The starting design was a nanobody modelled against a thrombospondin type 1 domain protein from Strongyloidea, which it met with all three CDR loops and part of its framework.

Target sequence: MGTKMKSDSAWVTWSEWSTCSDECGSCGVRRRTRICLTKFPQCTCSGDSTTIEFCNVEICRYPRTPCCYNFQVSSYYGRFACLENGPFLKRVGVN

Starting nanobody: QVQLVESGGGLVQAGGSLRLSCAASGSISGIISMGWYRQAPGKQRELVAAIFDADITKYADSVKGRFTISRDNAKNTVYLQMNSLKPGDTAVYYCNLIKRTSGGGYRYWGQGTQVTVSS

Predicted structure:
């Protein structure tokens, strides 16, 4: 049923990111959403309507631990940042 | 303290399926995400899949469409359904849990479970 209706559905562009839930250390998360527009209620879009990522990658100041969750302190454009190799913290110019 | 117990690994022929499970116990309040990483010999550990609040999921490009992550919140257990397995999926698979605390947060790892895909 839904597979025959692929051409009748499309994603709206993503919303702006929410405010990050913390200010440093890759400790916070942010979310954004999009809406699947369908001609018929049984049709769906492929992919997710919401996505989430860790945010505010600059290290925290004492007395806070520099990075949450054992993210690694790395150099990024002359500043220290909390990064992980992998898709959780994929941003332009970071590993 | 958080304990993660993985199960479901093994040997399977290419094209086959496996389902991994990871049960979390201990001090499990404040969970941000649970997920799976894998590491093949001589390679860096890589993210496979993760699940966040509201069942928001993320996948590595190499497994999209073949693997599905899900969670049973009543059991604090995360599952990885692996379909259409390829020899390149051979690795030790590690359960991962990230939780927030007042002092920052913690990341926990399971002991790993071997998945071997034969051609």
């Amino acid at each position: 049923m839904g597979t025959k209706m692929k051409s009748d559905s499309a994603w709206v562009t993503w919303s702006e990111w929410s405010t990050c839930s913390d200010e440093c250390g890759s400790c916070g998360v942010r979310r954004r959403t999009r809406i699947c527009l369908t001609k018929f209620p049984q049709c769906t879009c492929s992919g997710d309507s919401t996505t989430i990522e860790f945010c505010n990658v600059e290290i925290c100041r004492y007395p806070r631990t520099p990075c949450c969750y054992n993210f690694q302190v790395s150099s990024y454009y002359g500043r220290f940042a909390c990064l992980e190799n992998g898709p959780f913290l994929k941003r332009v110019g970071v590993n | 303290q958080v304990q993660l117990v993985e199960s479901g690994g093994g040997l399977v022929q290419a094209g086959g399926s496996l389902r991994l499970s990871c049960a979390a116990s201990g001090s499990i309040s404040g969970i941000i995400s649970m997920g799976w990483y894998r590491q093949a010999p001589g390679k860096q550990r890589e993210l496979v899949a993760a699940i966040f609040d509201a069942d928001i999921t993320k996948y590595a490009d190499s497994v999209k469409g073949r693997f599905t992550i899900s969670r049973d919140n009543a059991k604090n257990t995360v599952y990885l359904q692996m379909n259409s397995l390829k020899p390149g999926d051979t690795a030790v698979y590690y359960c991962n849990l990230i939780k927030r605390t007042s002092g920052g947060g913690y990341r926990y790892w399971g002991q790993g479970t071997q998945v071997t895909v034969s051609s």

Residues are numbered sequentially along each chain and belong to the nanobody unless assigned to the target. CDR2 lay across target strand residues Thr50, Ile52 and Phe54, while Ile32 and Ile98 rested against target Phe54 and Tyr69. Arg100 and Arg107 formed salt bridges with target Asp22 and Glu84, respectively. All structures and effects on binding were computed rather than measured.

The first candidate carried p.Arg100Lys + p.Gly104Thr + p.Arg107Thr in CDR3. Both arginines had also touched target Tyr69, Arg100 sat near the like-charged target Arg64, and Gly104 grazed target Cys68 and Tyr69. Predicted binding was stronger, and all three swaps were kept. In a shifted pose, Lys100 retained the salt bridge, Thr104 had no steady partner, and Thr107 lay against target Tyr69 and Asn70. Reduced charge repulsion may have helped, although no swap was isolated.

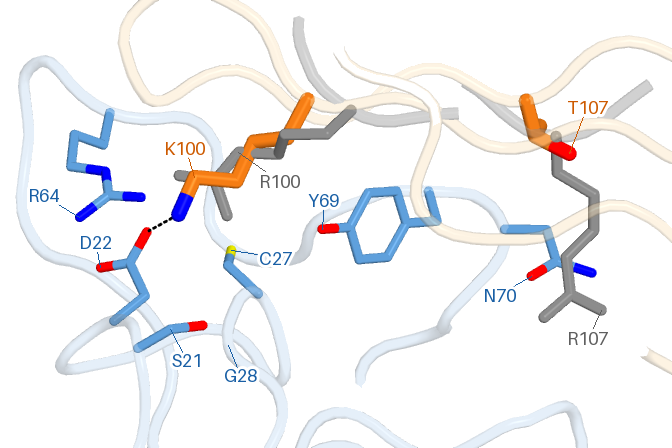
Swaps p.Arg100Lys + p.Arg107Thr near target Asp22, Arg64 and Tyr69, with old side chains gray, new ones orange and target residues blue. Here and below, any dashes link polar atoms that lie close in one sampled model; some don't hold up in repeat predictions, and the text doesn't count them.

Next, p.Tyr59Pro + p.Ile98Pro replaced a CDR2 tyrosine that brushed target Leu89 and the CDR3 isoleucine against target Phe54 and Tyr69. Predicted affinity fell sharply from the best design so far. No reliable pose emerged, perhaps because proline distorted the backbone at either site.

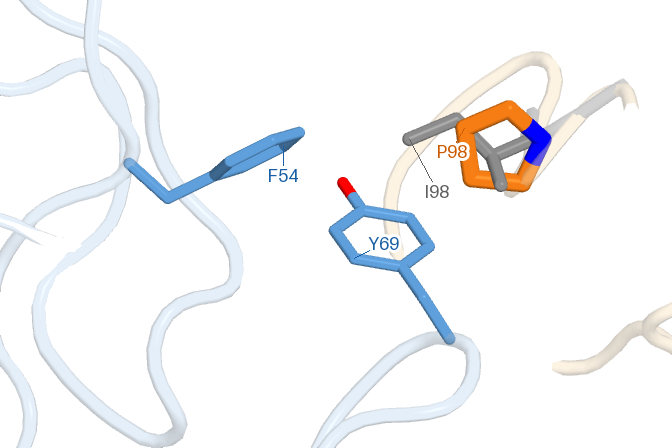
Swap p.Ile98Pro, overlaid on the earlier pose, beside target Phe54 and Tyr69.

Before p.Ile56Thr + p.Gly103Leu, Ile56 in CDR2 covered target Arg31 and Thr50 through Ile52, and the Gly103 backbone in CDR3 hydrogen-bonded to target Arg64. Predicted binding was essentially unchanged, and neither swap was retained. Thr56 touched only target Ile52, whereas Leu103 reached target Pro63 and bonded backbone to backbone with target Thr65. Losses and gains may have cancelled.

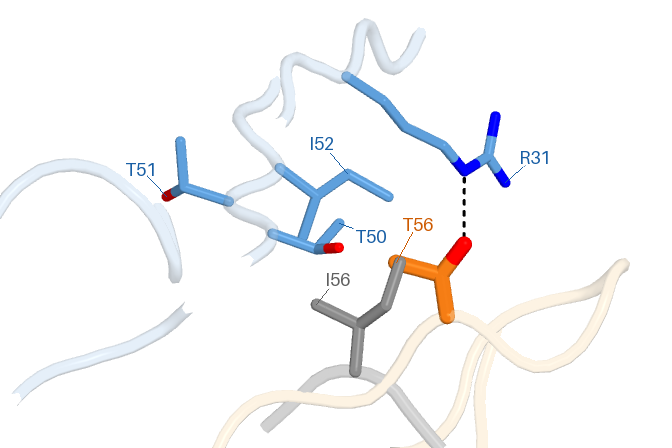
Swap p.Ile56Thr beside target Arg31, Thr50 and Ile52.

Candidate p.Lys58Arg + p.Tyr59Trp altered CDR2, where Lys58 hydrogen-bonded to the target Ile52 backbone and Tyr59 skimmed target Leu89. The modelled interface deteriorated greatly. Arg58 scarcely reached target Ile52, Trp59 had no steady contact, and framework Tyr37 lost its bonds to target Glu84 and Arg91. The bulkier residues may have displaced the nanobody.

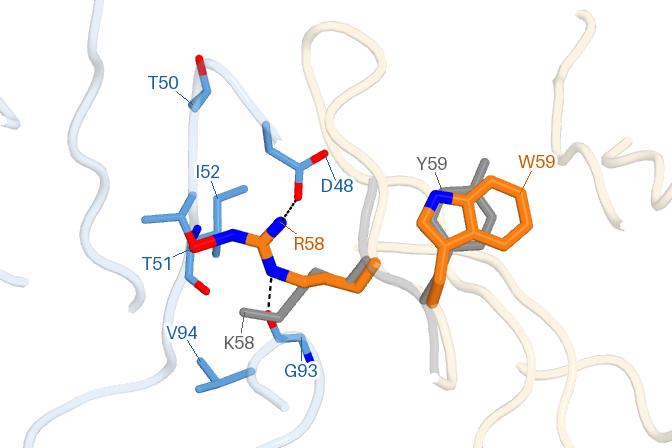
Swaps p.Lys58Arg + p.Tyr59Trp near target Asp48, Thr50 and Ile52.

With p.Ile56Val + p.Gly103Trp, the swaps again fell on the isoleucine covering the target strand and the glycine bonded to target Arg64. Predicted affinity stayed about level, and the best design so far stood. Val56 kept only target Thr50 and Ile52, while Trp103 leaned on target Pro63 and Arg64, suggesting another even trade.

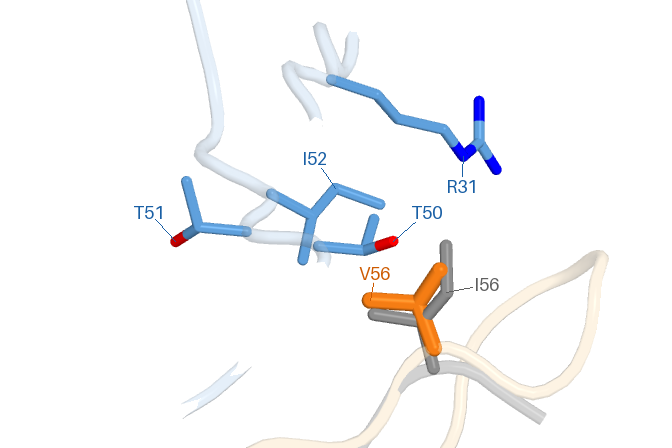
Swap p.Ile56Val beside target Arg31, Thr50 and Ile52.

In p.Phe52Leu + p.Thr57Asp + p.Thr107Lys, the outgoing Phe52 had covered target Ile52 and Phe54, Thr57 had grazed target Asp48, and Thr107 had met target Tyr69 and Asn70. This candidate was far less likely to bind, by the model, and could not be placed reliably. Losing the aromatic ring or putting an acid near target Asp48 could have contributed.

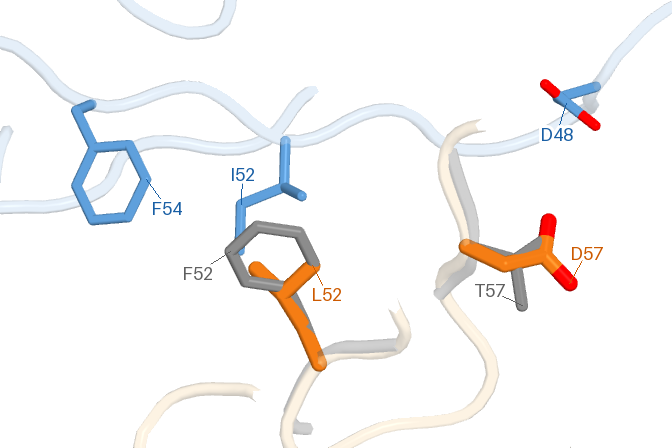
Swaps p.Phe52Leu + p.Thr57Asp, overlaid on the earlier pose, near target Asp48, Ile52 and Phe54.

Candidate p.Gly105Pro + p.Tyr106Arg changed two CDR3 neighbours of target Tyr69: Gly105 shared a backbone hydrogen bond with it, and Tyr106 touched it lightly. Predicted binding was much weaker, with no dependable pose. Proline lacks an amide hydrogen and restricts the backbone, so it may have disrupted that pairing.

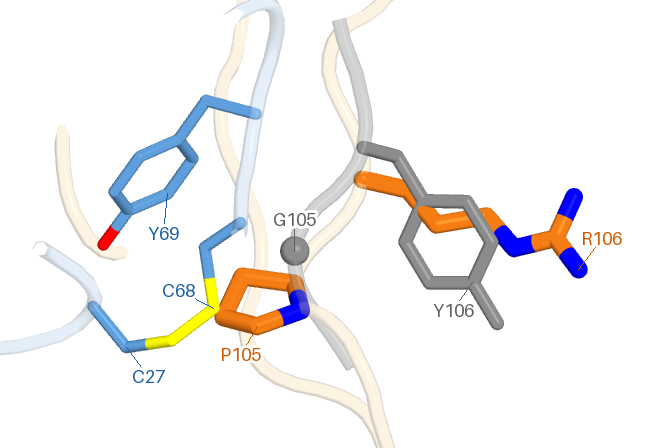
Swaps p.Gly105Pro + p.Tyr106Arg near target Cys27, Cys68 and Tyr69.

Both residues replaced in p.Lys58Glu + p.Gly105Asp had hydrogen-bonded to the target backbone, at Ile52 and Tyr69 respectively. Predicted affinity dropped steeply, and the placement was uncertain. Glutamate cannot donate lysine's hydrogen bond, and position 105 may have lacked room for a side chain.

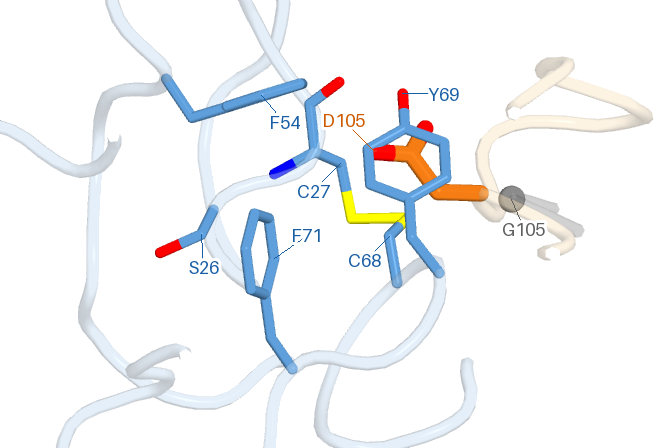
Swap p.Gly105Asp, overlaid on the earlier pose, near target Cys68 and Tyr69.

The pair p.Ile32Val + p.Gly103Tyr shortened the CDR1 residue against target Phe54 and Tyr69 and replaced the glycine bonded to target Arg64. The modelled interface improved, making this the best design so far. Tyr103 lay along target Pro63, Arg64 and Thr65, hydrogen-bonding to the backbones of the first and last. Val32 made only light contact, and as the pose shifted, framework Lys64 gained a salt bridge with target Asp48. A closer fit to the target loop plausibly helped, though either swap could have mattered.

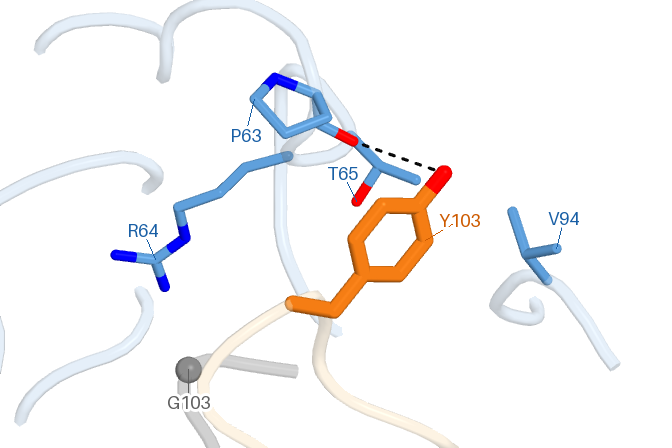
Swap p.Gly103Tyr beside target Pro63, Arg64 and Thr65.

On that design, p.Ile98Val + p.Tyr103Leu + p.Thr107Leu replaced the isoleucine against target Phe54 and Tyr69, the new tyrosine along the target loop, and a threonine now just brushing target Tyr69 and Asn70. Predicted binding barely moved, and the swaps were dropped. Val98 lost target Phe54 and Leu103 lost target Arg64, but Leu107 settled against target Asn70 and Leu89, possibly compensating.

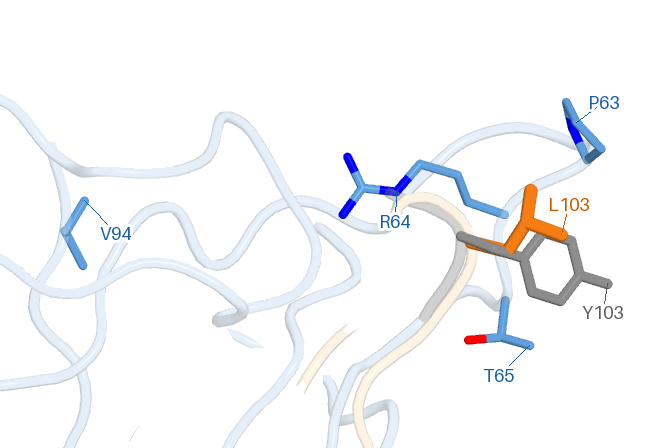
Swap p.Tyr103Leu beside target Pro63, Arg64 and Thr65.

Before p.Thr104Tyr + p.Thr107His, Thr104 had come to hydrogen-bond with target Thr65, while Thr107 grazed target Tyr69 and Asn70. By the model, binding became far less likely. No trustworthy pose was found; the rings may have been too bulky for these sites.

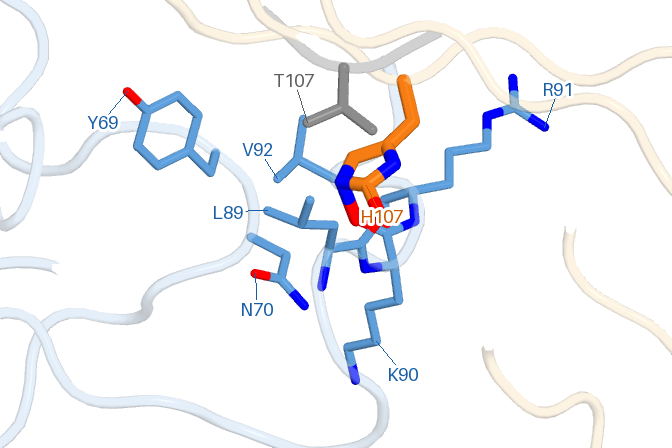
Swap p.Thr107His near target Tyr69, Asn70 and Leu89.

Candidate p.Tyr103Phe + p.Gly105Ser altered residues bonded to the target backbone, Tyr103 at Pro63 and Thr65, and Gly105 at Tyr69. Predicted binding was greatly reduced, leaving the pose unresolved. Since other candidates had tolerated leucine or tryptophan at 103, loss of the glycine was the likelier cause.

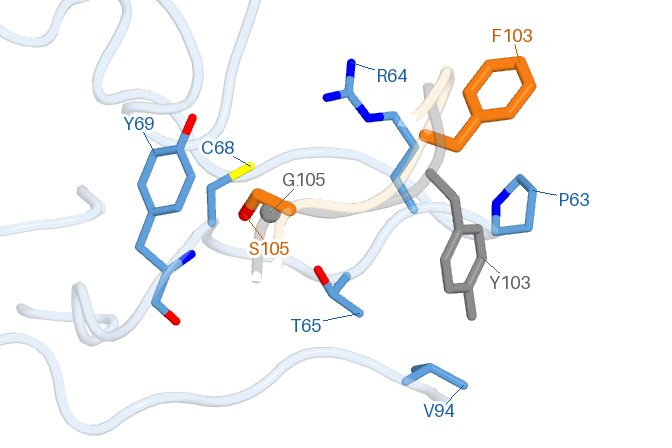
Swaps p.Tyr103Phe + p.Gly105Ser, overlaid on the earlier pose, near target Pro63, Thr65 and Tyr69.

Next came p.Lys99Trp + p.Lys100Met + p.Ser102Thr in CDR3. Lys99 had skimmed target Tyr69, Lys100 had paired with target Asp22, and the Ser102 backbone had bonded to target Arg64. Predicted affinity fell far, and the model settled on no clear pose. Methionine cannot form the salt bridge, which was one possible cause.

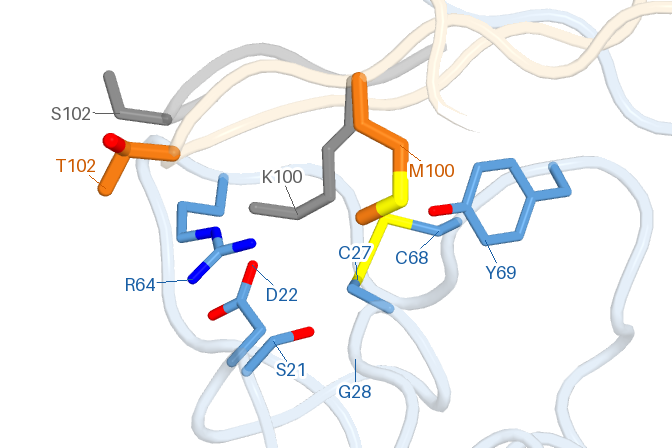
Swaps p.Lys100Met + p.Ser102Thr, overlaid on the earlier pose, near target Asp22, Cys27 and Arg64.

The same partners of target Asp22 and Arg64 changed in p.Phe52Tyr + p.Lys100Ile + p.Ser102Gln, along with the ring covering target Val29, Ile52 and Phe54. Much weaker binding was predicted, without a credible placement. The missing charge was again a suspect, as was a hydroxyl entering a nonpolar patch.

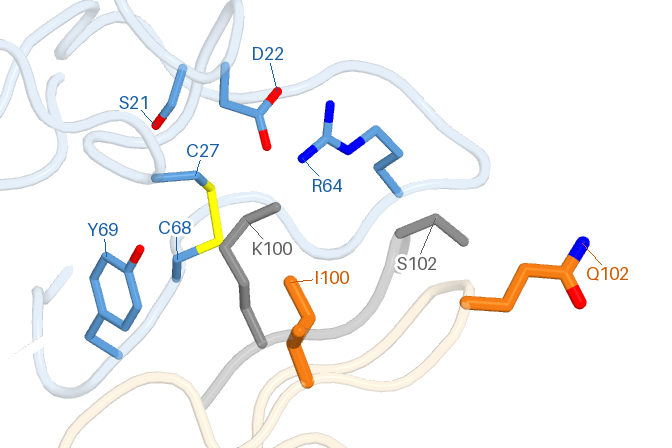
Swaps p.Lys100Ile + p.Ser102Gln near target Asp22, Cys27 and Arg64.

Candidate p.Ile98Pro + p.Thr104Phe + p.Tyr106Asp replaced residues that respectively rested on target Phe54 and Tyr69, bonded to target Thr65, and brushed target Tyr69. The modelled interface deteriorated severely. New contacts could not be assigned, but proline may have deformed CDR3, and phenylalanine lacks threonine's bonding hydroxyl.

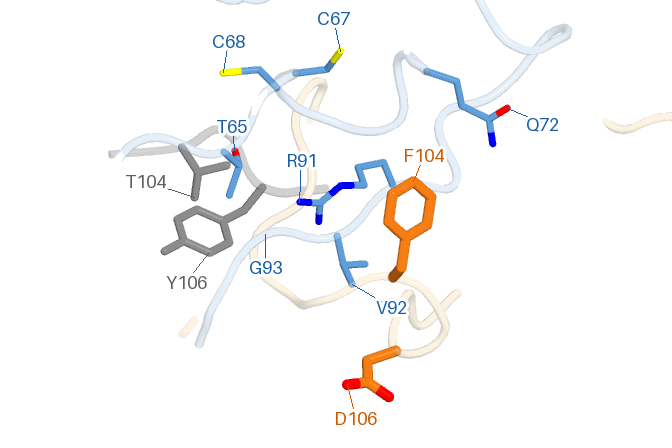
Swaps p.Thr104Phe + p.Tyr106Asp, overlaid on the earlier pose, near target Thr65, Cys68 and Arg91.

In p.Ala54Glu + p.Ile98Leu, the outgoing CDR2 alanine had no steady contact, and Ile98 lay against target Phe54 and Tyr69. Predicted affinity rose, and both swaps were carried forward. Glu54 formed a salt bridge with target Arg31, while Leu98 kept both aromatic partners and added target Leu89. The charge pair, the wider nonpolar contact or both could explain the gain.

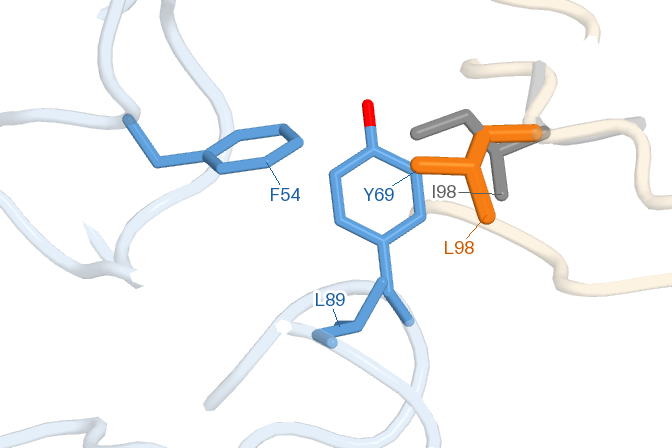
Swap p.Ile98Leu beside target Phe54, Tyr69 and Leu89.

Then p.Glu54Gln + p.Leu98Tyr exchanged the acid paired with target Arg31 and the leucine among target Phe54, Tyr69 and Leu89. Predicted binding was weaker than for the best design so far. In a different pose, Gln54 had no steady partner, and Tyr98 met target Cys27, Cys68 and Tyr69 and hydrogen-bonded to target Arg64. These contacts apparently did not repay the lost salt bridge and nonpolar fit.

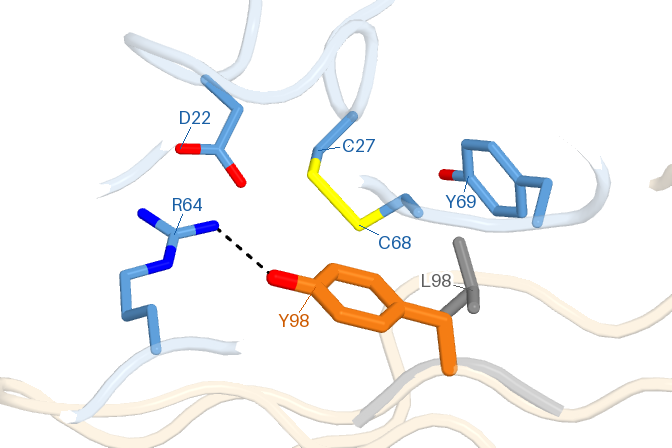
Swap p.Leu98Tyr, with the old binder overlaid on the new pose, near target Cys27, Arg64 and Tyr69.

The best design overall combined p.Ile32Val + p.Ala54Glu + p.Ile98Leu + p.Arg100Lys + p.Gly103Tyr + p.Gly104Thr + p.Arg107Thr. Its predicted binding was far stronger than the starting design's, although the interface was modelled with only moderate confidence.

Final nanobody: QVQLVESGGGLVQAGGSLRLSCAASGSISGIVSMGWYRQAPGKQRELVAAIFDEDITKYADSVKGRFTISRDNAKNTVYLQMNSLKPGDTAVYYCNLLKKTSYTGYTYWGQGTQVTVSS

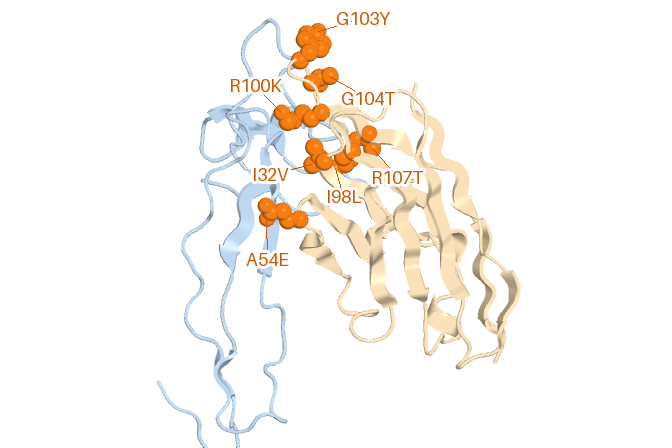
The final complex, with the target pale blue, the nanobody pale orange and side chains differing from the start as orange spheres.

The predictions favored a nonpolar centre, with Phe52 and Ile56 on the target strands, Leu98 against target Phe54, Tyr69 and Leu89, and framework Tyr37 and Trp109 against target Phe88. Around it they favored complementary charges, with Glu54, Lys64 and Lys100 facing target Arg31, Asp48 and Asp22, plus Lys58 bonded to the target Ile52 backbone. In CDR3, they favored a large residue such as tyrosine at 103, threonine at 104 and glycine at 105, following the target loop from Pro63 to Tyr69. Because swaps always came in groups, the cautions were inferences: predicted binding suffered whenever a candidate introduced proline, replaced Phe52, Lys58 or Gly105, removed the charge at 100, or put an aromatic ring at 104.